User: The target is an ACT domain-containing protein from Ignisphaera aggregans: MSSVSQIVREIVLSDPCTLQCILNDIVNYTKLSKKITPLVNELAGHSVNIDTVKMALIRFANKAMREFSLLRRDVAEVLAKSSIEIRTGISIITLKNLAFTKIASMIPGLTQRARFVAIMQSLLVTTLVLDNETADEIIAKLSKEDIVQLQKDYAAIVIVSPIEIMYTPGVLSYITNILALNNVNIVHIESCYTDTIIVVSREDLLKAFQVLSRYIDASKKLTQSRQAQEPQTIDLGYE

The starting design is a 76-residue minibinder: REEEEESPEEMFELFKELLKRYAKNPDDESLLYSAEEILEDFKRQVEENPSEEYKELLPKMEEMLREALKKRRRRR

Backbone model:
């Protein structure tokens, strides 16, 4: 039987948004306790007092601030140095892997001509992200049963980041989270080296660009503020 | 209730934002290339779905891009 403290820890660790709010010290623990107590009761198999849950949350918060502070990397520095490139007229073709063999010989020629190419293969399917025109050439060589899904006339946002993205936890989760919070659906996502490729609908393109740009700008201001506006006590990592 | 169409105003707004940001950060060539992509997409939409609004905005967009390219060349 898990203790209330262990149950509370598991609930909070399974919810990254709540954990982040706790780490930033912005939580109303009375409200959070009331919200999670029904789940605590279910997992404990008996009724637990809301004040007991609240105190367990506060104890967790104090330990978490010590435990997780050593895992931080400055996501803002990576985002501040990132740029956005837009490609329009993008199609996504998802094929059965056997169907890919029918068009594999075409790929070298198409990659020389295509305005955009991204290919990802899983165990069951191959997904091709291509400009509309190149996608039409491939579709013409396939039968209906070869194609698992076809999505035409989308847009791609390519986020080009410094090498540190490869070693900085949290950058991709930050990008996807701000898109989700603004109700932007990610139709397809992949990364290639330091590039993050996100496919969105045409209807979402303006909003996606505005949101990403706003957060990149905020990241630039935050990193400049720490370096340029430190009054008398400064620690910008130069020591 | 009807389907929400991408409007020429939204395409034009995105184009303006890209060029405005490029003007503030001209080392970021991706912004200029992205504005070119939007212009080409706009031209395709004009051919497929012509309207008076598309016809009015296209020459404007072309002139704005031309001016941005002139400034880029002089800066070099």
């Amino acid at each position: 039987m898990s203790s209330v403290s262990q149950i509370v820890r598991e609930i909070v660790l399974s919810d990254p948004c709540t954990l982040q709010c706790i780490l930033n010290d912005i939580v109303n623990y009375t409200k959070l306790s009331k919200k999670i107590t029904p789940l605590v009761n279910e997992l404990a198999g008996h009724s637990v007092n809301i004040d007991t849950v609240k105190m367990a949350l506060i104890r967790f918060a104090n330990k978490a601030m010590r435990e997780f502070s050593l895992l931080r990397r400055d996501v803002a520095e990576v985002l501040a140095k990132s740029s956005i490139e837009i490609r329009t007229g993008i199609s996504i073709i998802t094929l059965k892997n056997l169907a890919f063999t029918k068009i594999a010989s075409m790929i070298p020629g198409l990659t020389q001509r295509a305005r955009f190419v991204a290919i990802m293969q899983s165990l069951l399917v191959t997904t091709l992200v291509l400009d509309n025109e190149t996608a039409d050439e491939i579709i013409a060589k396939l039968s209906k049963e070869d194609i698992v899904q076809l999505q035409k006339d989308y847009a791609a946002i390519v986020i080009v980041s410094p090498i540190e993205i490869m070693y900085t936890p949290g950058v991709l989760s930050y990008i996807t989270n701000i898109l989700a919070l603004n109700n932007v659906n990610i139709v397809h996502i992949e990364s290639c080296y330091t590039d993050t490729i996100i496919v969105v609908s045409r209807e979402d393109l303006l909003k996606a660009f505005q949101v990403l740009s706003r957060y990149i700008d905020a990241s630039k201001k935050l990193t400049q503020s720490r370096q340029a506006q430190e009054p008398q006590t400064i620690d910008l990592g130069y020591e | 209730r009807e389907e929400e169409e991408e409007s020429p105003e939204e395409m034009f707004e995105l184009f303006k934002e890209l060029l405005k940001r490029y003007a503030k950060n001209p080392d970021d060539e991706s912004l200029l290339y992205s504005a070119e992509e939007i212009l080409e997409d706009f031209k395709r939409q004009v051919e497929e779905n012509p309207s008076e609004e598309y016809k009015e905005l296209l020459p404007k967009m072309e002139e704005m891009l031309r001016e941005a390219l002139k400034k880029r060349r002089r800066r070099r």

Where do they meet?

Model: The binder's first two helices lie against a target strand, S83 to T88, and a target helix, R202 to K220. Here, residues numbered up to 76 are the binder's and higher numbers are the target's. All structures and outcomes are computed predictions, untested by experiment. Each variant is compared with the parent sequence, the best design so far, and its mutations are kept only if it improves on that parent.

User: What does Q45->R in helix 2 do?

Model: Predicted affinity is about the same. Q45 only grazes the target, while arginine forms a salt bridge with D153 but sits near the positive R202. Attraction and repulsion may cancel.

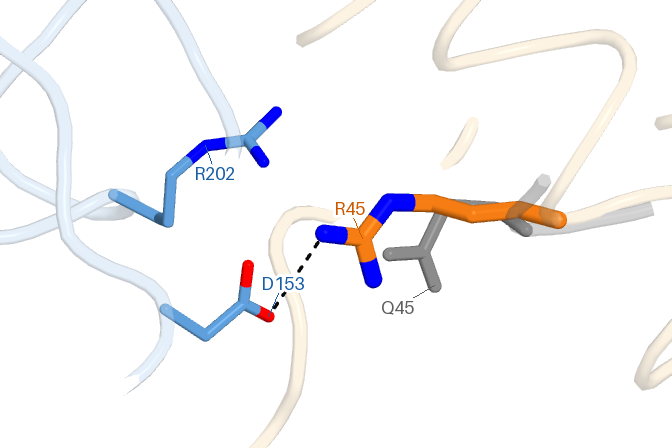
Q45->R near D153 and R202, with the old side chain gray, the new one orange and target residues blue. Only one of the repeated predictions is pictured each time, with dashes for its possible hydrogen bonds; some don't hold up in repeat predictions, and the text doesn't count them.

User: And E37->D, also in helix 2?

Model: It is predicted to bind worse. Like glutamate, the shorter aspartate touches R87, hydrogen-bonds to the T88 backbone and pairs with R115. It even adds a hydrogen bond to T88, so the contacts don't explain the decline.

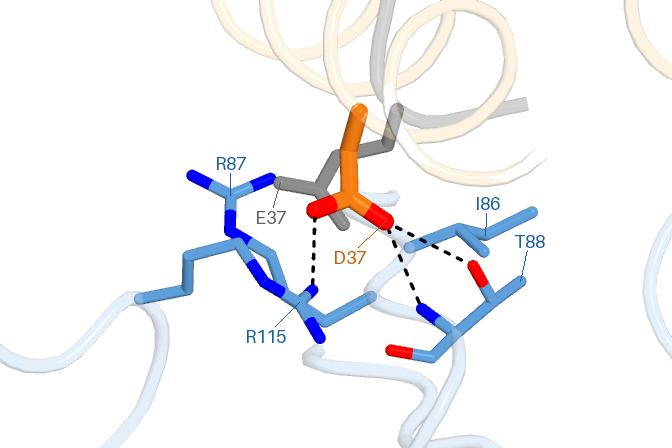
E37->D beside I86, R87, T88 and R115.

User: What about L18->Q and R21->H in helix 1, with D41->E?

Model: The modelled interaction gets far weaker, and the binder cannot be placed reliably. In the parent, L18 rests on I86 and F209, R21 touches F209 and pairs with D217, and D41 pairs with R202. A polar glutamine may suit that hydrophobic patch poorly, but no mutation is tested alone.

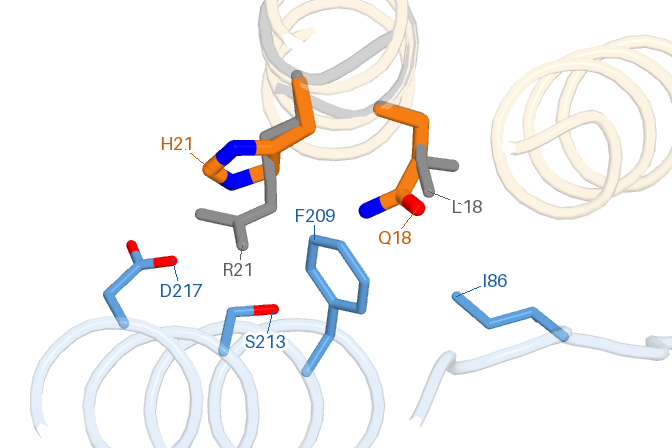
L18->Q and R21->H, laid onto the parent's pose, with I86, F209, S213 and D217.

User: How do E6->G and D28->Y fare?

Model: Predicted affinity is much lower, again with an uncertain pose. Glycine gives up the E6 salt bridge to R202 and could loosen helix 1, while tyrosine adds bulk to a loop that skims S83. Either could be responsible.

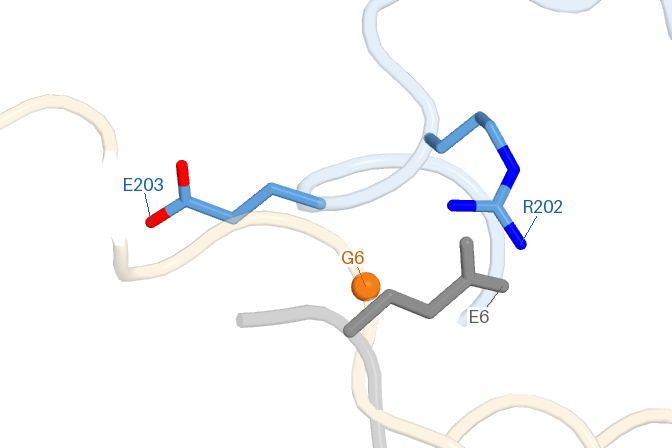
E6->G near R202 and E203.

User: What happens with Y33->R in helix 2?

Model: It is predicted to boost binding and joins the parent sequence. Tyrosine makes no lasting target contact, whereas arginine lies against E85 and forms a salt bridge with it. That pairing probably outweighs having the positive R87 nearby. S30 also gains a hydrogen bond to the I84 backbone.

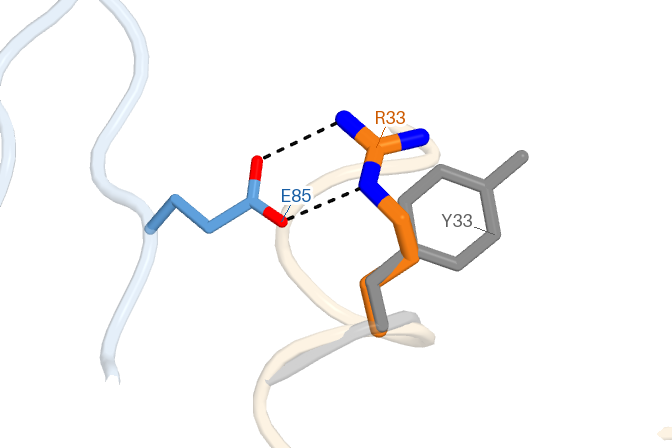
Y33->R beside E85.

User: And E10->R with S30->H?

Model: The modelled interaction gets stronger, so both are carried forward. R10 keeps the L206 contact and reaches the acidic E203. H30 trades serine's backbone bond to I84 for a hydrogen bond to E85, and its ring lies against S83, E85 and V160. D28 now hydrogen-bonds to S83. Broader coverage of the strand may help, though the two mutations' shares are unknown.

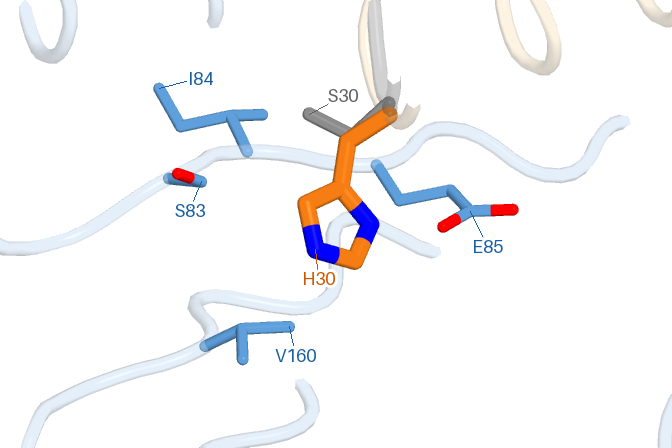
S30->H among S83, I84, E85 and V160.

User: What of E6->W, N25->L and I38->V?

Model: The variant is level with the parent by the score. W6 touches R202 without the salt bridge, L25 in the loop settles against K220, and V38, like isoleucine, hardly meets the target. R10 loses L206. Gains and losses may balance, and the E6 charge looks dispensable in this combination.

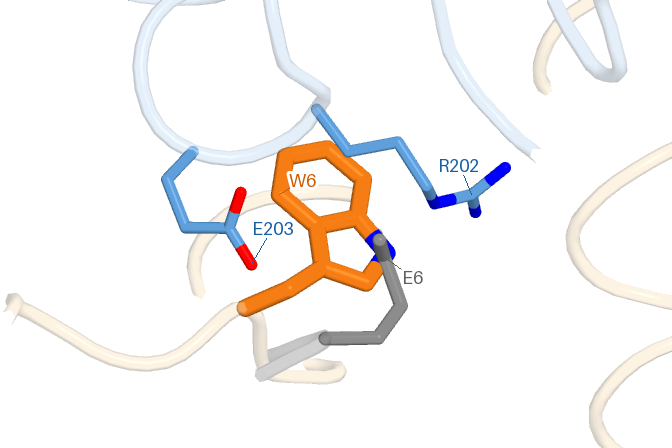
E6->W near R202 and E203.

User: Does E17->K in helix 1 matter?

Model: Predicted binding hardly moves. Glutamate's hydrogen bond to Q210 gives way to lysine lying across L206, F209 and Q210. Its long carbon chain may make up for the lost bond.

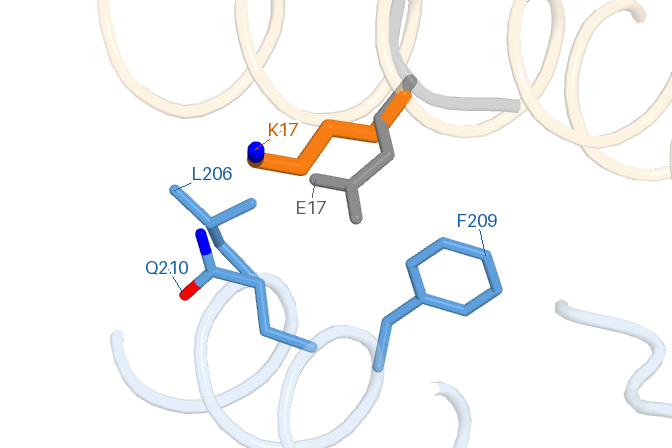
E17->K beside L206, F209 and Q210.

User: How about E53->L and K55->A?

Model: The modelled interaction is essentially unchanged. Both sit in helix 3, with no consistent target contact before or after.

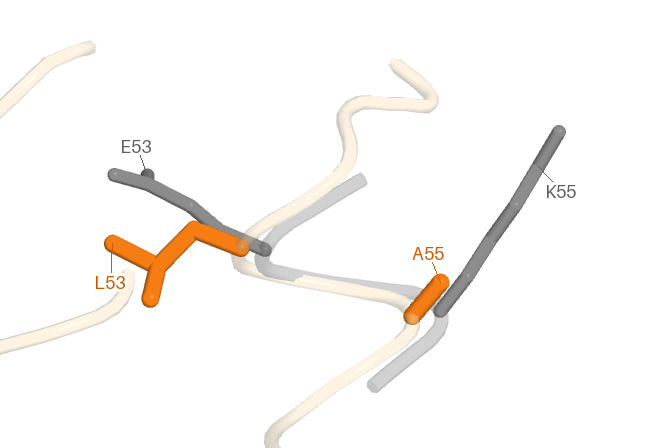
E53->L and K55->A, with no target residue close enough to draw.

User: And E17->D, R21->E and D41->R together?

Model: Predicted affinity stays about level. D17 keeps the Q210 hydrogen bond and touches F209. E21 faces D217 with a like charge where arginine had a salt bridge, but K24 now pairs with D217. R41 swaps a bridge to R202 for one to D153, while remaining near R202. Alternative partners may cushion these charge reversals.

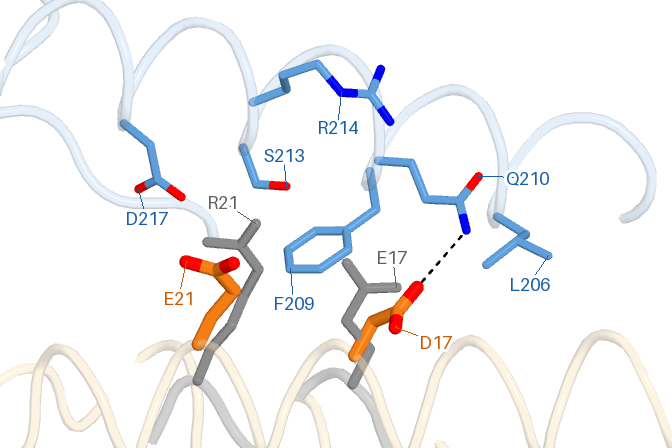
R21->E and E17->D with L206, F209, Q210, S213, R214 and D217.

User: What does R10->K do?

Model: It is predicted to bind about as well. Lysine touches L206 but loses arginine's contact with E203. Elsewhere D28 lets go of S83, while M11 meets L205 and E37 pairs with R87. Either long, positive side chain seems acceptable here.

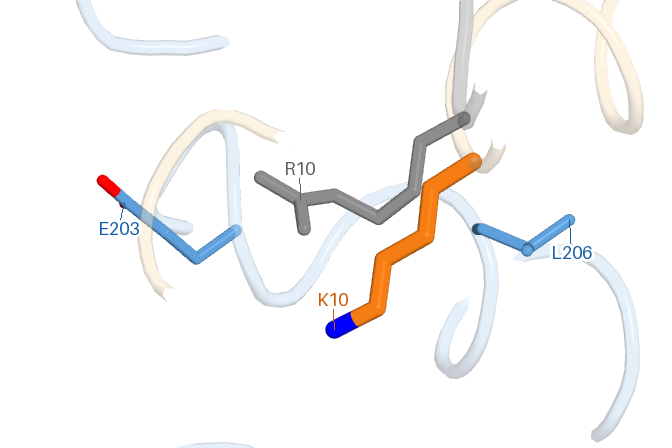
R10->K near E203 and L206.

User: What about L18->T, E37->D and R44->Y?

Model: They are predicted to diminish binding sharply, leaving no dependable pose. E37->D is already unfavorable alone in the starting design. Threonine offers I86 and F209 less hydrophobic surface than leucine, which may add to the loss. Tyrosine removes a positive charge near R115 and R202, but its own effect is unknown.

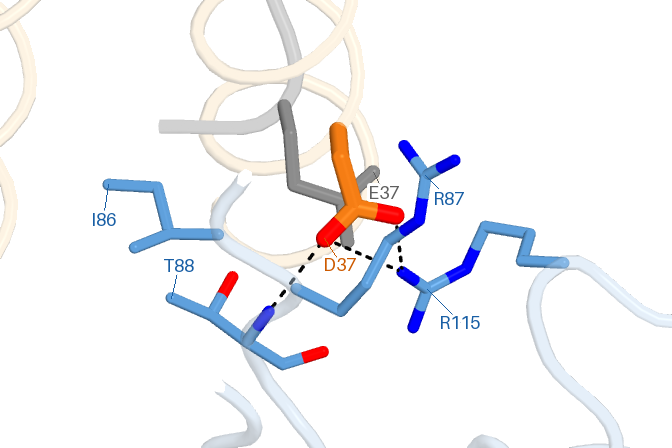
E37->D with I86, R87, T88 and R115.

User: How do S7->D, E9->R and L18->I fare in helix 1?

Model: Predicted affinity is higher, and all three enter the parent sequence. S7 has no stable target contact, while D7 forms a salt bridge with R202. Position 9 stays off the interface, and I18 keeps F209 but loses I86. M11 also gains R202, and R44 hydrogen-bonds to T88. The new charge pair is a plausible cause, though it is not isolated.

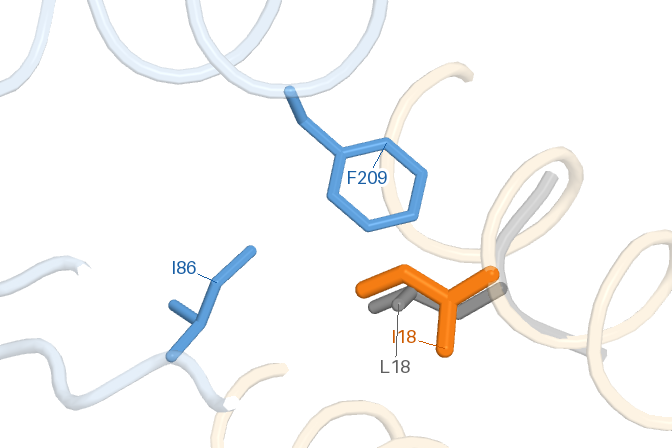
L18->I near I86 and F209.

User: And A23->R with K55->A?

Model: The score shows no real difference. Neither position engages the target before or after, and L14 losing its I86 contact has no evident cost.

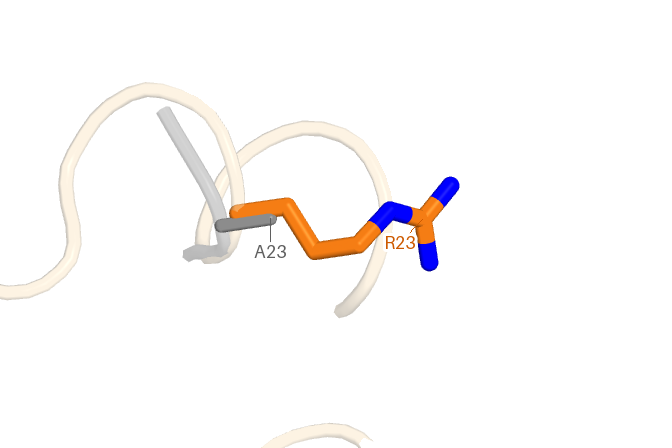
A23->R, with no target residue close enough to draw.

User: What happens with E17->L?

Model: Modelled binding holds steady. Glutamate touches F209 in this parent, and leucine touches both F209 and Q210. R21 gains contacts with F209 and S213, while S34 stops packing against I86. Position 17 appears tolerant of both charged and nonpolar side chains.

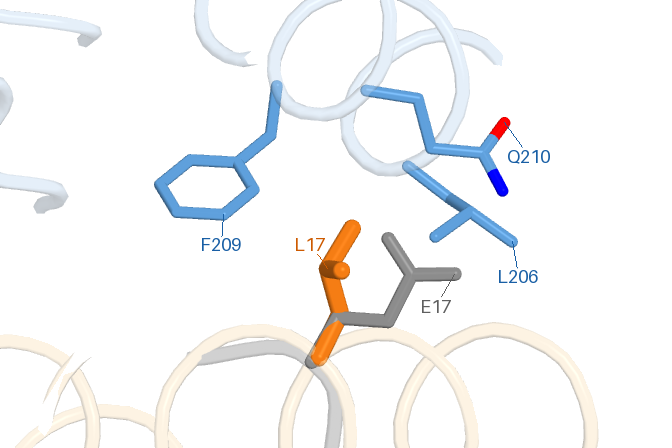
E17->L beside L206, F209 and Q210.

User: What about N25->D in the loop?

Model: Predicted affinity is much the same. Both residues only brush K220, so the added negative charge finds no salt bridge. R21 gains F209 as E17 loses it.

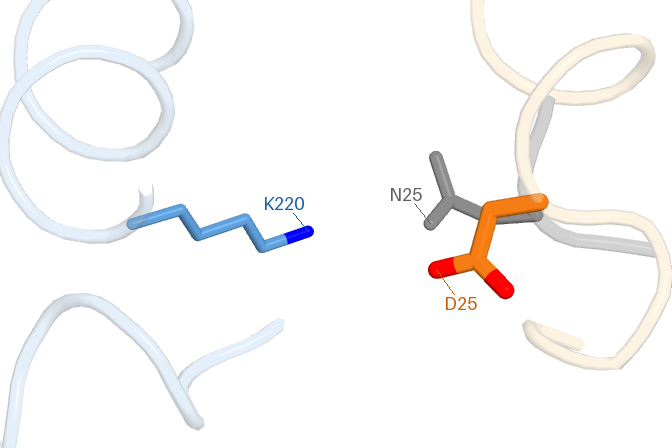
N25->D near K220.

User: And H30->N with I38->S?

Model: This variant is predicted to bind far worse. N30 keeps the hydrogen bond to E85 but loses the ring's contacts with S83 and V160. D7 and M11 also part from R202, although I18 gains I86 and R21 gains I84. Position 38 scarcely touches the target either way, so a small polar serine might instead disturb the binder's own packing. The two effects cannot be separated.

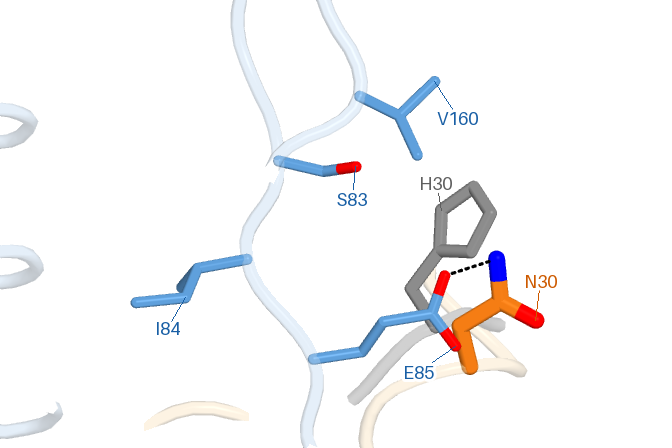
H30->N among S83, I84, E85 and V160.

User: What do F12->K and K70->A do?

Model: The predicted interaction stays about as strong. These positions, in helices 1 and 3, make no sustained target contact with either the old or the new residues.

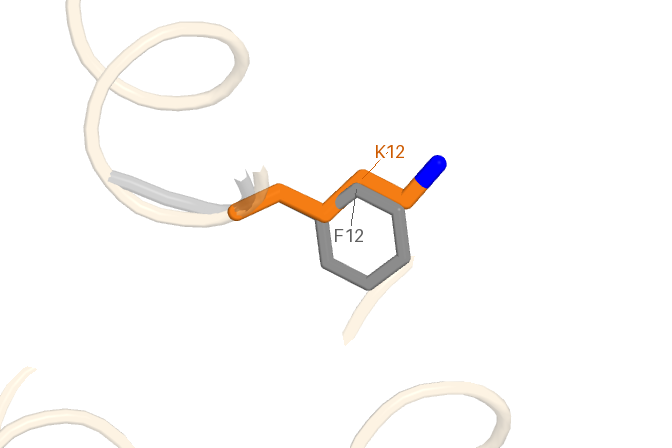
F12->K, with no target residue close enough to draw.

User: Which design is best overall?

Model: The one carrying S7->D, E9->R, E10->R, L18->I, S30->H and Y33->R, which is predicted to bind far better than the start, with a confidently modelled interface: REEEEEDPRRMFELFKEILKRYAKNPDDEHLLRSAEEILEDFKRQVEENPSEEYKELLPKMEEMLREALKKRRRRR

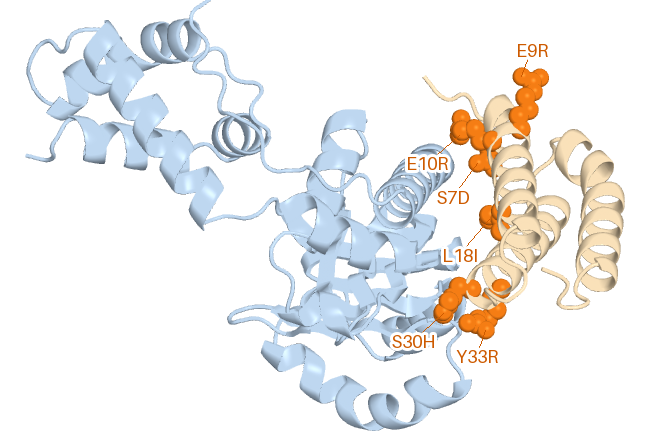
The final complex, with the target pale blue, the binder pale orange and side chains that differ from the start as orange spheres.

User: What does this target want from a binder?

Model: The predictions favor a hydrophobic center ringed by matched polar groups. L14, M11, I18 and L31 together cover the target's I86, L205, L206 and F209. Leucine or isoleucine suits position 18, while polar replacements appear only in much poorer variants, always alongside other mutations.

Along the strand, the predictions favor arginine at 33 for E85, the one gain traced to a single mutation, and histidine at 30 spanning S83, E85 and V160. S34 bonds to the I86 backbone, and glutamate is preferred to aspartate at 37, beside R87 and R115. On the helix side, D7 and D41 pair with R202, R21 pairs with D217, and position 10 accepts arginine or lysine.

Position 17 is permissive, and the mutations tried in helix 3 change little. The models argue against shortening E37 and against combining G6 with Y28 or N30 with S38. They also suggest checking the neighbors of any added charge, since a new salt bridge does not always raise predicted affinity.